Mutations in an antibody Fv modelled against an archaeal MoaD/ThiS family protein

The target is a MoaD/ThiS family protein from a Candidatus Woesearchaeota archaeon, and the sequence used may be one domain of it. The site spans a strand, the following loop and a short helix. Nothing here is measured, and all structures and outcomes are computed.

Target sequence: MEVELFIEKENRKKMIKLEEGAILKDVLEMVNVNPVTIIASRNNEIILEDDKLNDKDKIKLLSVISGG

Starting Fv: VH: EVQLVESGAEVKKPGASVKVSCKASGYDFTRKTIHWVRQAPGQRLEWMGWIEPKDGETKYSQKFQDRVTITRDTSASTAYMELSSLRSEDTAIYYCARALKYAILDTSDPWTFLLIYWGQGTLVTVSS VL: QSALTQPASVSGSPGQSITISCTGTSSDKVNLDSVSWFQQHPGKAPKLMLYDVSTRPSGVSSRFSGSKSGNTASLTISGLQAEDEADYYCSSTDSSEKVVFGGGTKLTVL

Predicted complex (target, then binder):
């Protein structure tokens, strides 16, 4: 299956091919992103690490900024 | 969290077989490939093959394809590598490694493997 | 013979930078766009230092960087430290989905 990935911190799009049944956690491992530092969305809805991905999904990895 | 724990060291005679196990934990065993890589003393890493645990599909190195069999037991989250007709040259450390199969899509990019997690290695000694 | 060729050894002094090369013999055999680098200390399993040419896994020092030019991938270690003394392997996948390792490079820190 093919997934478009947008990484906000890097302002970069990647097209990724994964095996059927892949979950968001696989993508996060691949791009070396700490899950606690981002919010992931698909079609403007939040998705979680164990959520199954679908072919042609457009995933956004948005950085979480906490006031400090 | 992801762990690969291999079976203990083995001593074998020439002509025997050895079966090394690799128990996986911390992830869904069926969703990642398991690779076997060996290293004889003072020698380079040698890839032996991989298995897709979901369906049992395997791919073997041409060097080992006549003697190696890689299997899995999904209910035990365990992969196995069996090497037959052992020779003294088969004395080595045998590693299992877990990989994500992926590709970065470009007009020319093939599938590849991300090998982050490795077992501790299993020493197999073949002596007469 | 490996389809990925590395120098047998390299050496450097603490604080210096060194580069280890990994040269493919044919584009039909091995994909250098997906090259990985592994560090191996004696008696230890290999540790992934870089993948996809230049991407570092979590916990790998920024002193390790990677690049590719033509049919050669390179691992560069800056600010060389005694702990960097190890064997280094490049790896990728051939067109038949088989993994290939380079011959390995012994790094000595003098």
């Amino acid at each position: 299956m093919e997934v478009e990935l947008f990484i906000e911190k890097e302002n970069r799009k990647k097209m990724i091919k994964l095996e059927e049944g892949a979950i968001l956690k696989d993508v996060l491992e691949m791009v070396n992103v700490n899950p606690v530092t981002i919010i992931a969305s698909r079609n403007n809805e939040i998705i979680l690490e164990d959520d199954k991905l679908n072919d042609k999904d457009k995933i956004k990895l948005l950085s979480v900024i906490s006031g400090g | 969290e992801v762990q690969l724990v291999e079976s203990g060291a083995e001593v074998k005679k020439p002509g025997a077989s050895v079966k090394v196990s690799c128990k996986a934990s911390g992830y869904d065993f069926t969703r990642k490939t398991i690779h076997w890589v060996r290293q004889a003393p003072g020698q380079r890493l040698e890839w032996m093959g991989w298995i897709e645990p979901k369906d049992g599909e395997t791919k073997y190195s041409q060097k080992f394809q006549d003697r190696v069999t890689i299997t899995r037991d999904t209910s035990a989250s365990t992969a196995y590598m069996e090497l037959s007709s052992l020779r003294s040259e088969d004395t080595a450390i045998y590693y299992c490694a877990r990989a994500l199969k992926y590709a970065i899509l470009d007009t020319s990019d093939p599938w590849t493997f991300l090998l982050i997690y490795w077992g501790q290695g299993t020493l197999v000694t073949v002596s007469s | 013979q490996s389809a990925l060729t590395q120098p047998a050894s390299v050496s450097g002094s603490p604080g210096q930078s060194i580069t280890i090369s990994c040269t493919g013999t044919s584009s039909d055999k091995v994909n250098l766009d997906s090259v990985s680098w592994f560090q191996q200390h004696p008696g230890k399993a290999p540790k992934l230092m870089l993948y996809d040419v230049s991407t570092r896994p979590s916990g790998v020092s920024s002193r390790f960087s990677g690049s590719k030019s033509g049919n050669t991938a390179s691992l560069t270690i800056s600010g060389l430290q005694a702990e960097d003394e190890a064997d280094y392997y490049c790896s990728s996948t051939d067109s038949s989905e088989k993994v290939v390792f380079g011959g390995g490079t012994k790094l000595t820190v003098l």

Heavy- and light-chain residues carry the prefixes H: and L:, and unprefixed residues belong to the target. Numbering is sequential along each chain. Each step mutates the running best, initially the starting Fv, and is compared with it.

In step 1, H:Lys32Thr appears to compromise predicted binding severely. The CDR-H1 lysine forms a salt bridge with Asp26 on the target helix, and the mutant has no reliable pose. Threonine is short and uncharged, so loss of that pairing is the likely cause.

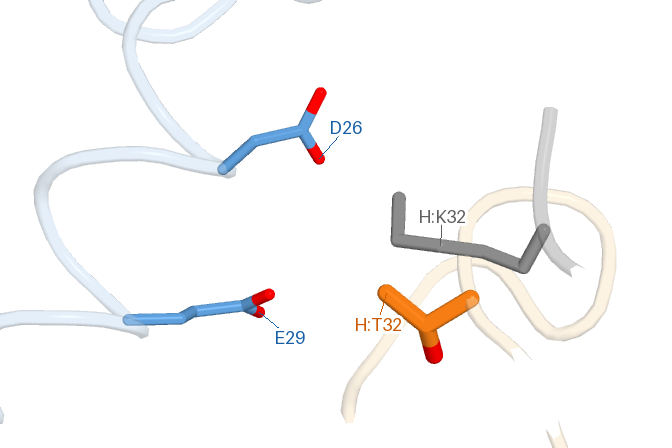
H:Lys32Thr near Asp26 and Glu29, with the old side chain gray, the new one orange and target residues blue. In every panel, a dashed line is a polar contact in that particular model; the text follows the consensus of the predictions, so the two can differ.

Applied together in step 2, H:Tyr117Phe and L:Tyr51Ala are predicted to be detrimental to binding. H:Tyr117 in CDR-H3 only grazes Glu29, whereas the framework residue L:Tyr51 lies against Met30 and hydrogen bonds to its backbone. The mutant cannot be placed with confidence. Alanine removes both ring and hydroxyl, but the effects of the two mutations are not separable.

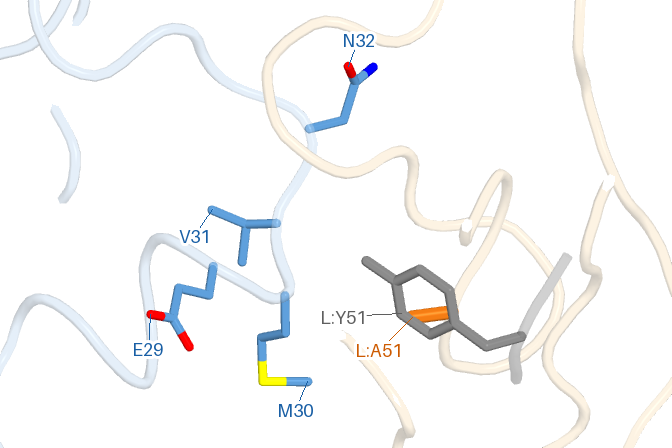
L:Tyr51Ala near Glu29, Met30, Val31 and Asn32.

Step 3 gives a binder with H:Trp111His, a much weaker predicted hit than the running best. This CDR-H3 tryptophan covers Lys17, Leu18 and Glu19, where the strand enters the loop. The smaller, more polar histidine probably cannot cover the same surface, and no dependable complex emerges.

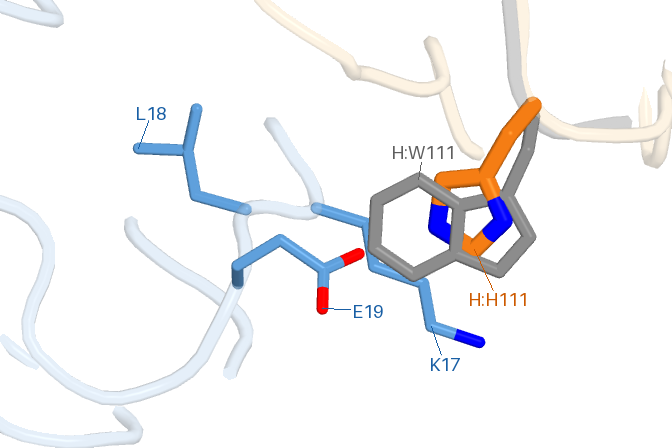
H:Trp111His near Lys17, Leu18 and Glu19.

In step 4, the model indicates that H:Ala103Leu greatly weakens the interface. The alanine, in CDR-H3, makes a backbone-to-backbone hydrogen bond with Lys17, and with leucine the pose becomes uncertain. Such bonds need the chains to approach closely, which a bulky side chain may prevent.

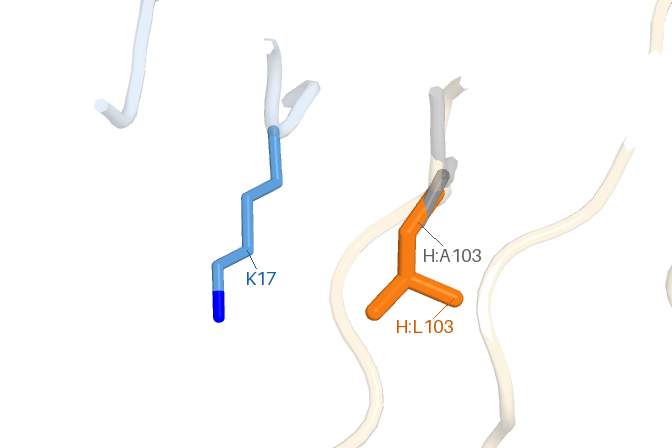
H:Ala103Leu near Lys17.

In step 5, H:Trp111Phe is expected to make the Fv bind worse. Again no reliable pose replaces the packing on Lys17, Leu18 and Glu19. The penalty is smaller than with histidine, suggesting that a nonpolar ring substitutes in part but lacks the breadth of the indole.

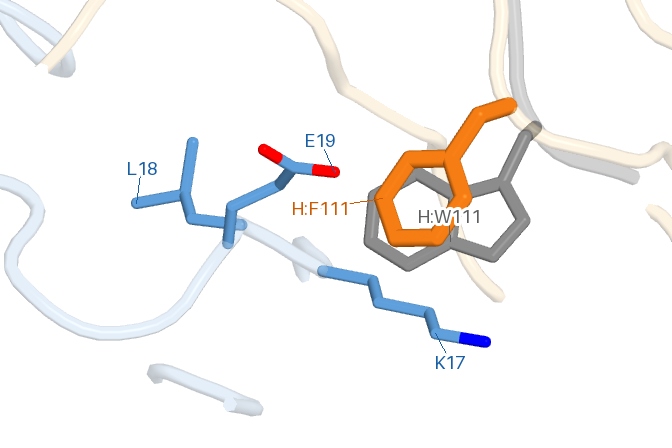
H:Trp111Phe near Lys17, Leu18 and Glu19.

The H:Arg31Asn and H:Lys54Gln substitutions of step 6 are together about neutral for predicted affinity. In CDR-H1, asparagine keeps the hydrogen bond to the Gly21 backbone and rests on that residue, but loses arginine's salt bridge with Asp26 and its packing on Ala22 and Ile23. Position H:54, in CDR-H2, brushes Glu20 both before and after. Elsewhere H:Leu100 loses contact with Met30, while H:Tyr117 and L:Tyr51 gain hydrogen bonds to Glu29 and its backbone, respectively. These gains may offset the losses. Neither mutation is carried forward.

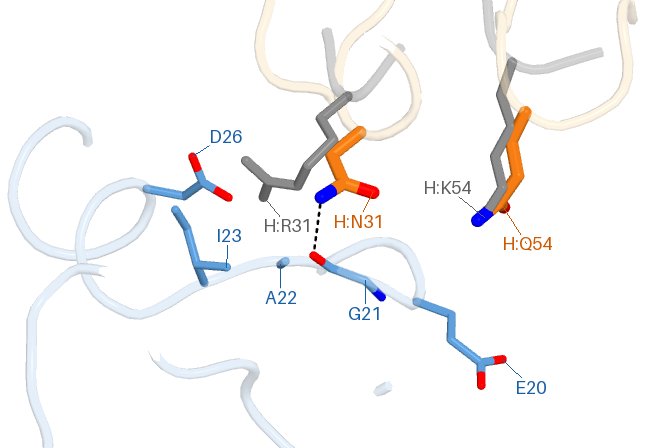
H:Arg31Asn and H:Lys54Gln near Glu20, Gly21, Ala22, Ile23 and Asp26.

In step 7, H:Leu105Asn appears to leave predicted binding about the same. This CDR-H3 leucine packs against Glu2, Met15, Ile16 and Lys17 and pairs its backbone with that of Met15, whereas asparagine makes only marginal contact with Met15. The contacts do not explain this tolerance. Leucine is retained.

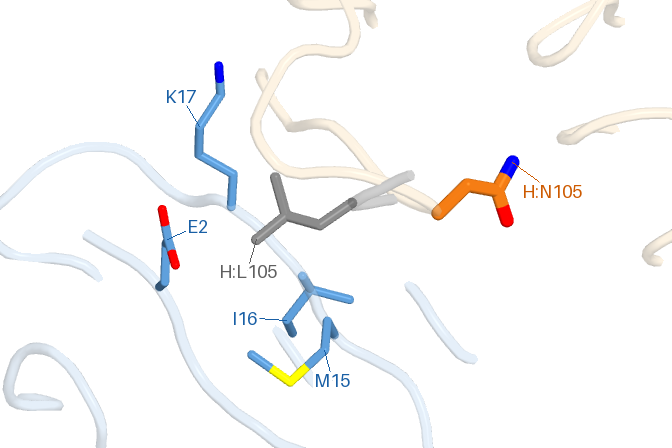
H:Leu105Asn near Glu2, Met15, Ile16 and Lys17.

Applied in step 8, H:Arg98His is predicted to be strongly detrimental. The arginine, at the base of CDR-H3, forms a salt bridge with Glu29, and the mutant has no settled pose. Histidine is shorter and mostly uncharged at neutral pH, so it is probably a poor partner for the carboxylate.

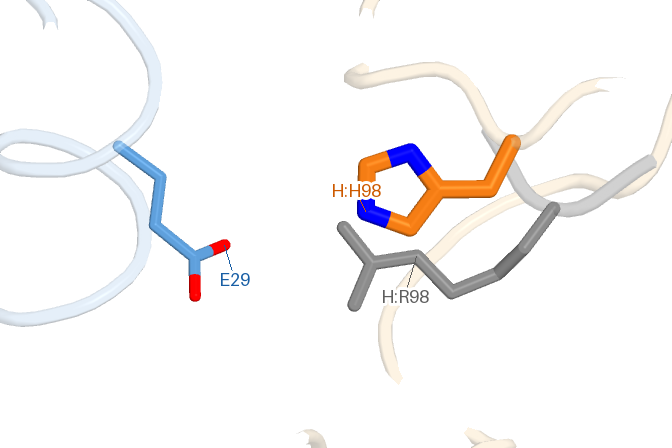
H:Arg98His near Glu29.

Step 9 gives a binder with H:Tyr102Asp and H:Trp111Tyr, a far weaker predicted hit than the running best. The original CDR-H3 rings lie on Met30 and on Lys17 to Glu19, respectively, and the mutant is not confidently placed. Aspartate brings negative charge to a nonpolar contact beside an acidic helix, while tyrosine offers less surface than tryptophan. Either or both could be responsible.

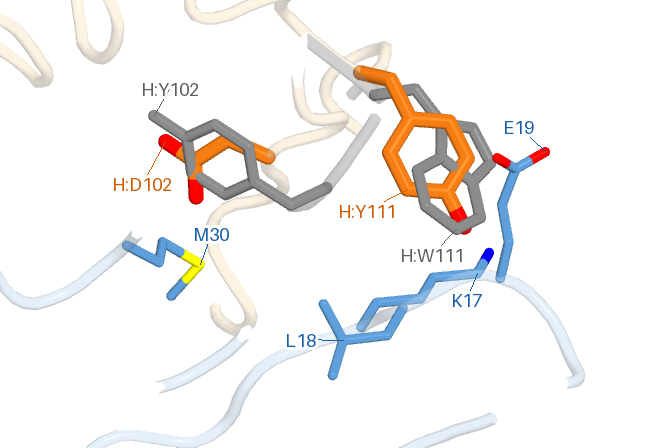
H:Trp111Tyr and H:Tyr102Asp, laid onto the earlier design's pose, near Lys17, Leu18, Glu19 and Met30.

In step 10, the model indicates that H:Tyr102Pro sharply weakens the interface. The ring that packs on Met30 is removed, and no trustworthy pose remains. Proline also restricts the backbone immediately before H:Ala103, so both lost packing and a distorted loop are plausible causes.

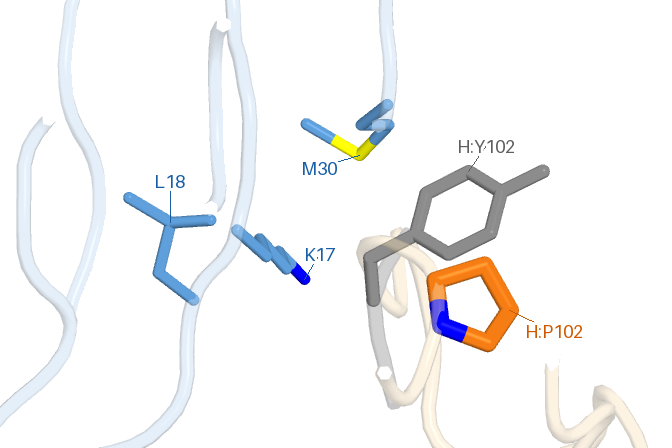
H:Tyr102Pro near Lys17, Leu18 and Met30.

In step 11, H:Tyr117Asn with L:Tyr51Phe is expected to make the Fv bind worse. The first removes a ring that skims Glu29. The second keeps a ring suited to Met30 but deletes the hydroxyl available to its backbone. The mutant's pose is unresolved, and this step alone cannot apportion the loss.

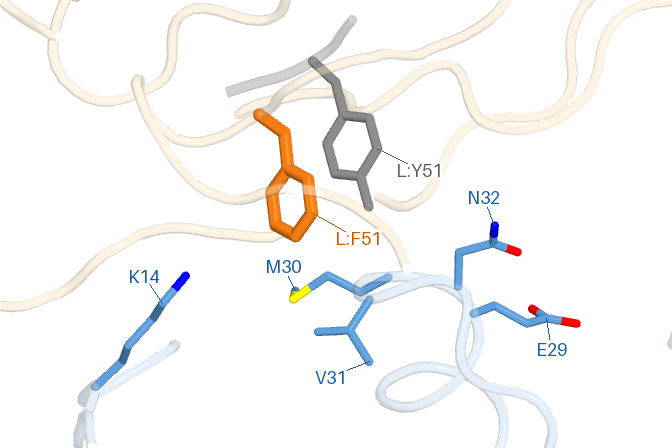
L:Tyr51Phe near Lys14, Glu29, Met30, Val31 and Asn32.

The H:Leu100Arg substitution of step 12 greatly reduces predicted affinity. This CDR-H3 leucine sits against Asp26 and Met30, and arginine yields no reliable complex. Although acidic residues are close by, the position seems to need compact nonpolar packing that a long, charged side chain cannot supply.

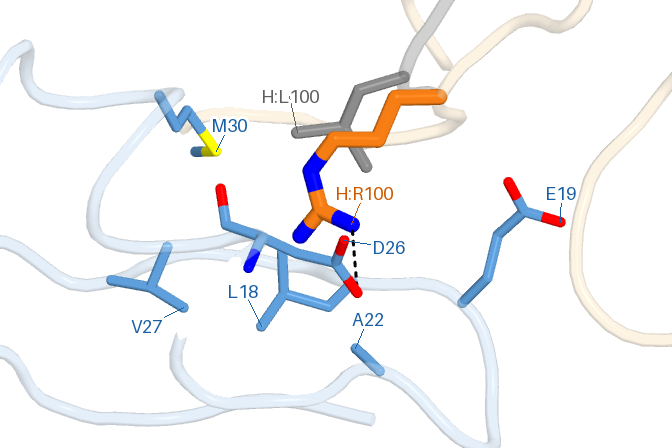
H:Leu100Arg near Leu18, Glu19, Ala22, Asp26, Val27 and Met30.

In step 13, H:Arg98Ser appears to compromise predicted binding. Serine cannot replace the salt bridge with Glu29, and the pose is again uncertain. Both replacements thus point to a need for a long cation. The loss is milder than with histidine, which the contacts do not account for.

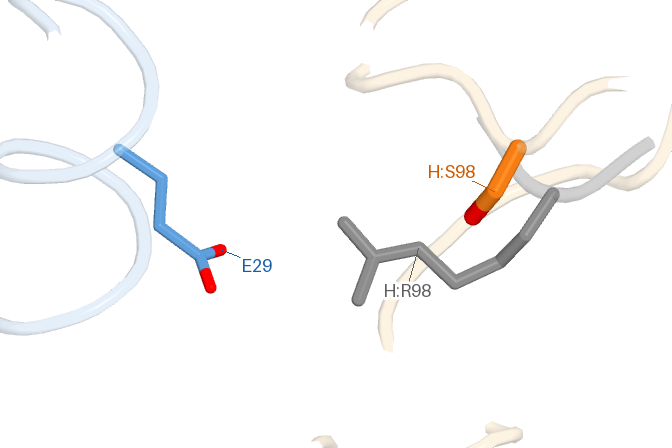
H:Arg98Ser near Glu29.

Applied in step 14, H:Ala103Pro is predicted to be highly detrimental. Proline has no amide hydrogen and limits backbone geometry, so it may disrupt the pairing with Lys17. As with leucine, no confident placement results, suggesting that this position needs a small residue with an ordinary backbone.

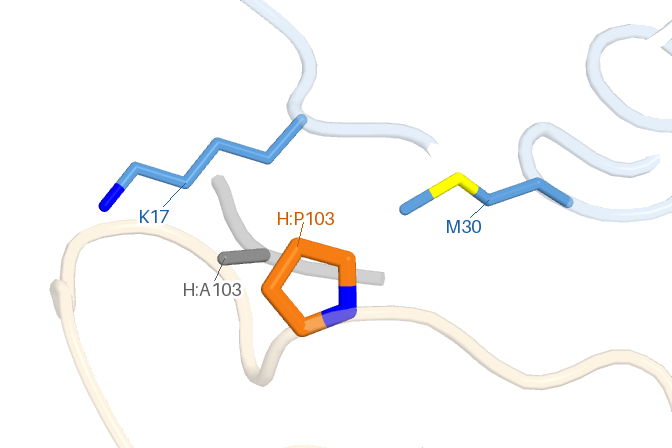
H:Ala103Pro near Lys17 and Met30.

Step 15 gives a binder with L:Tyr51Phe alone, a stronger predicted hit than the running best. Phenylalanine keeps the packing on Met30 and gives up the hydrogen bond to its backbone. The ring therefore seems sufficient in this background, although the contacts do not explain the gain. By comparison, the loss in step 11 appears to depend on H:Tyr117Asn. This mutant becomes the running best.

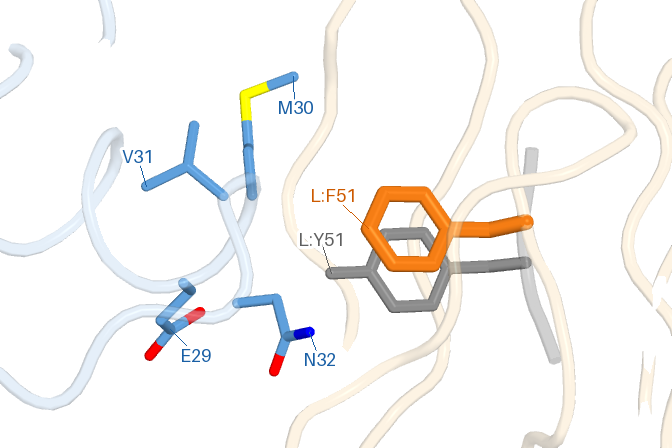
L:Tyr51Phe near Glu29, Met30, Val31 and Asn32.

In step 16, the model indicates that H:Leu114Val with L:Ser58Thr greatly weakens the interface. In the running best, H:Leu114 of CDR-H3 packs on Met30 and L:Ser58 of CDR-L2 lightly touches Asn32. The mutant has no dependable pose. Both replacements branch at the beta carbon and may strain their loops, and valine also has less reach, but neither is tested alone.

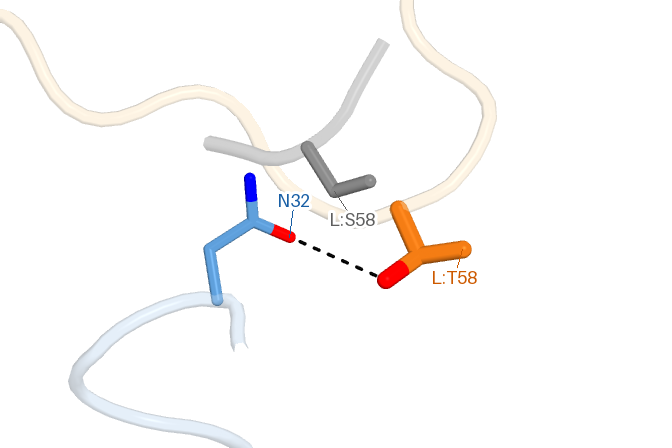
L:Ser58Thr near Asn32.

In step 17, H:Ile116Arg is expected to make the Fv bind better. The CDR-H3 isoleucine only packs on Glu29. Arginine preserves that contact and adds a hydrogen bond to the Glu29 backbone, while H:Leu114 loses its packing on Met30. A long, positively charged donor plausibly suits the acidic end of the helix. The mutation joins L:Tyr51Phe in the running best.

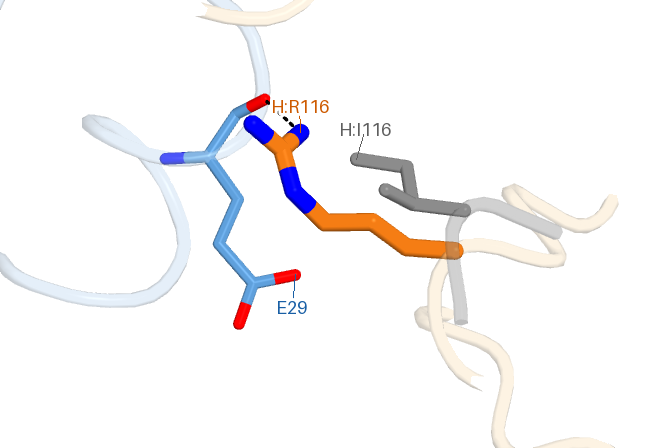
H:Ile116Arg near Glu29.

The H:Pro110Ile and L:Phe51Tyr substitutions of step 18 together greatly enhance predicted affinity. Position H:110 in CDR-H3 makes no persistent target contact as either residue. The restored L:Tyr51 still packs on Met30 and now hydrogen bonds to the backbones of Glu29, Met30 and Asn32. Elsewhere, H:Asp106 gains packing on Lys14 and a hydrogen bond to the Met15 backbone, H:Leu100 trades Leu18 for Glu29, and H:Leu114 loses contact with Glu29. Removing proline may let the loop settle along the strand, and the hydroxyl may be better placed than in the starting Fv, but neither contribution is isolated. Both mutations are kept.

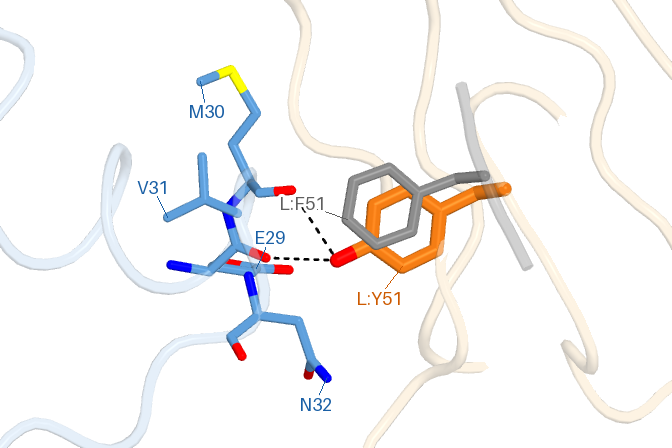
L:Phe51Tyr near Glu29, Met30, Val31 and Asn32.

The step 18 design is the best overall, with a confidently modelled interface and far better predicted binding than the starting Fv. Because L:Tyr51 is restored, it differs from the start only by H:Pro110Ile and H:Ile116Arg. In this complex H:Arg116 also forms a salt bridge with Glu29.

Final Fv: VH: EVQLVESGAEVKKPGASVKVSCKASGYDFTRKTIHWVRQAPGQRLEWMGWIEPKDGETKYSQKFQDRVTITRDTSASTAYMELSSLRSEDTAIYYCARALKYAILDTSDIWTFLLRYWGQGTLVTVSS VL: QSALTQPASVSGSPGQSITISCTGTSSDKVNLDSVSWFQQHPGKAPKLMLYDVSTRPSGVSSRFSGSKSGNTASLTISGLQAEDEADYYCSSTDSSEKVVFGGGTKLTVL

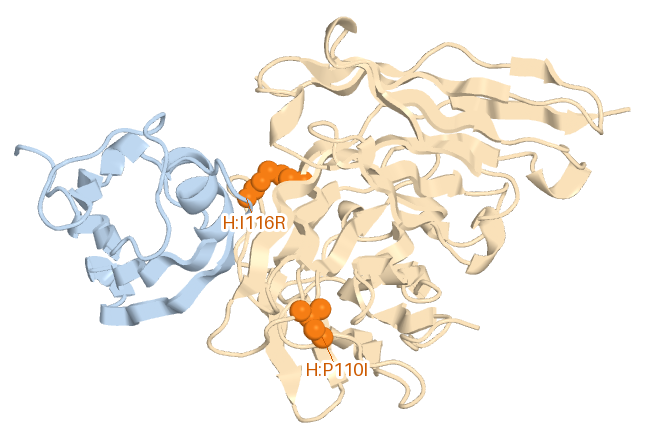
The whole final complex, with the target pale blue, the binder pale orange and side chains that differ from the start as orange spheres.

For this target, the predictions favor long cations facing the acidic helix, with H:Lys32 at Asp26 and both H:Arg98 and H:Arg116 at Glu29. Around Met30 they favor nonpolar packing from H:Leu100, H:Tyr102 and an aromatic ring at L:51, where phenylalanine is preferred in the starting background and tyrosine accompanies H:Ile110 and H:Arg116 in the best design. Along the strand they favor a small H:Ala103 pairing with the Lys17 backbone and the broad H:Trp111 over Lys17 to Glu19. H:Leu105, and H:Arg31 and H:Lys54 as a pair, tolerate the polar replacements tried.

The predictions disfavor removing the charge at H:32 or H:98, placing arginine at H:100, shrinking H:Trp111, adding bulk at H:103, and introducing proline at H:102 or H:103. Replacing H:Tyr117 with asparagine also appears unfavorable despite its marginal contact, so the extent of a residue's contacts is an incomplete guide to its predicted importance.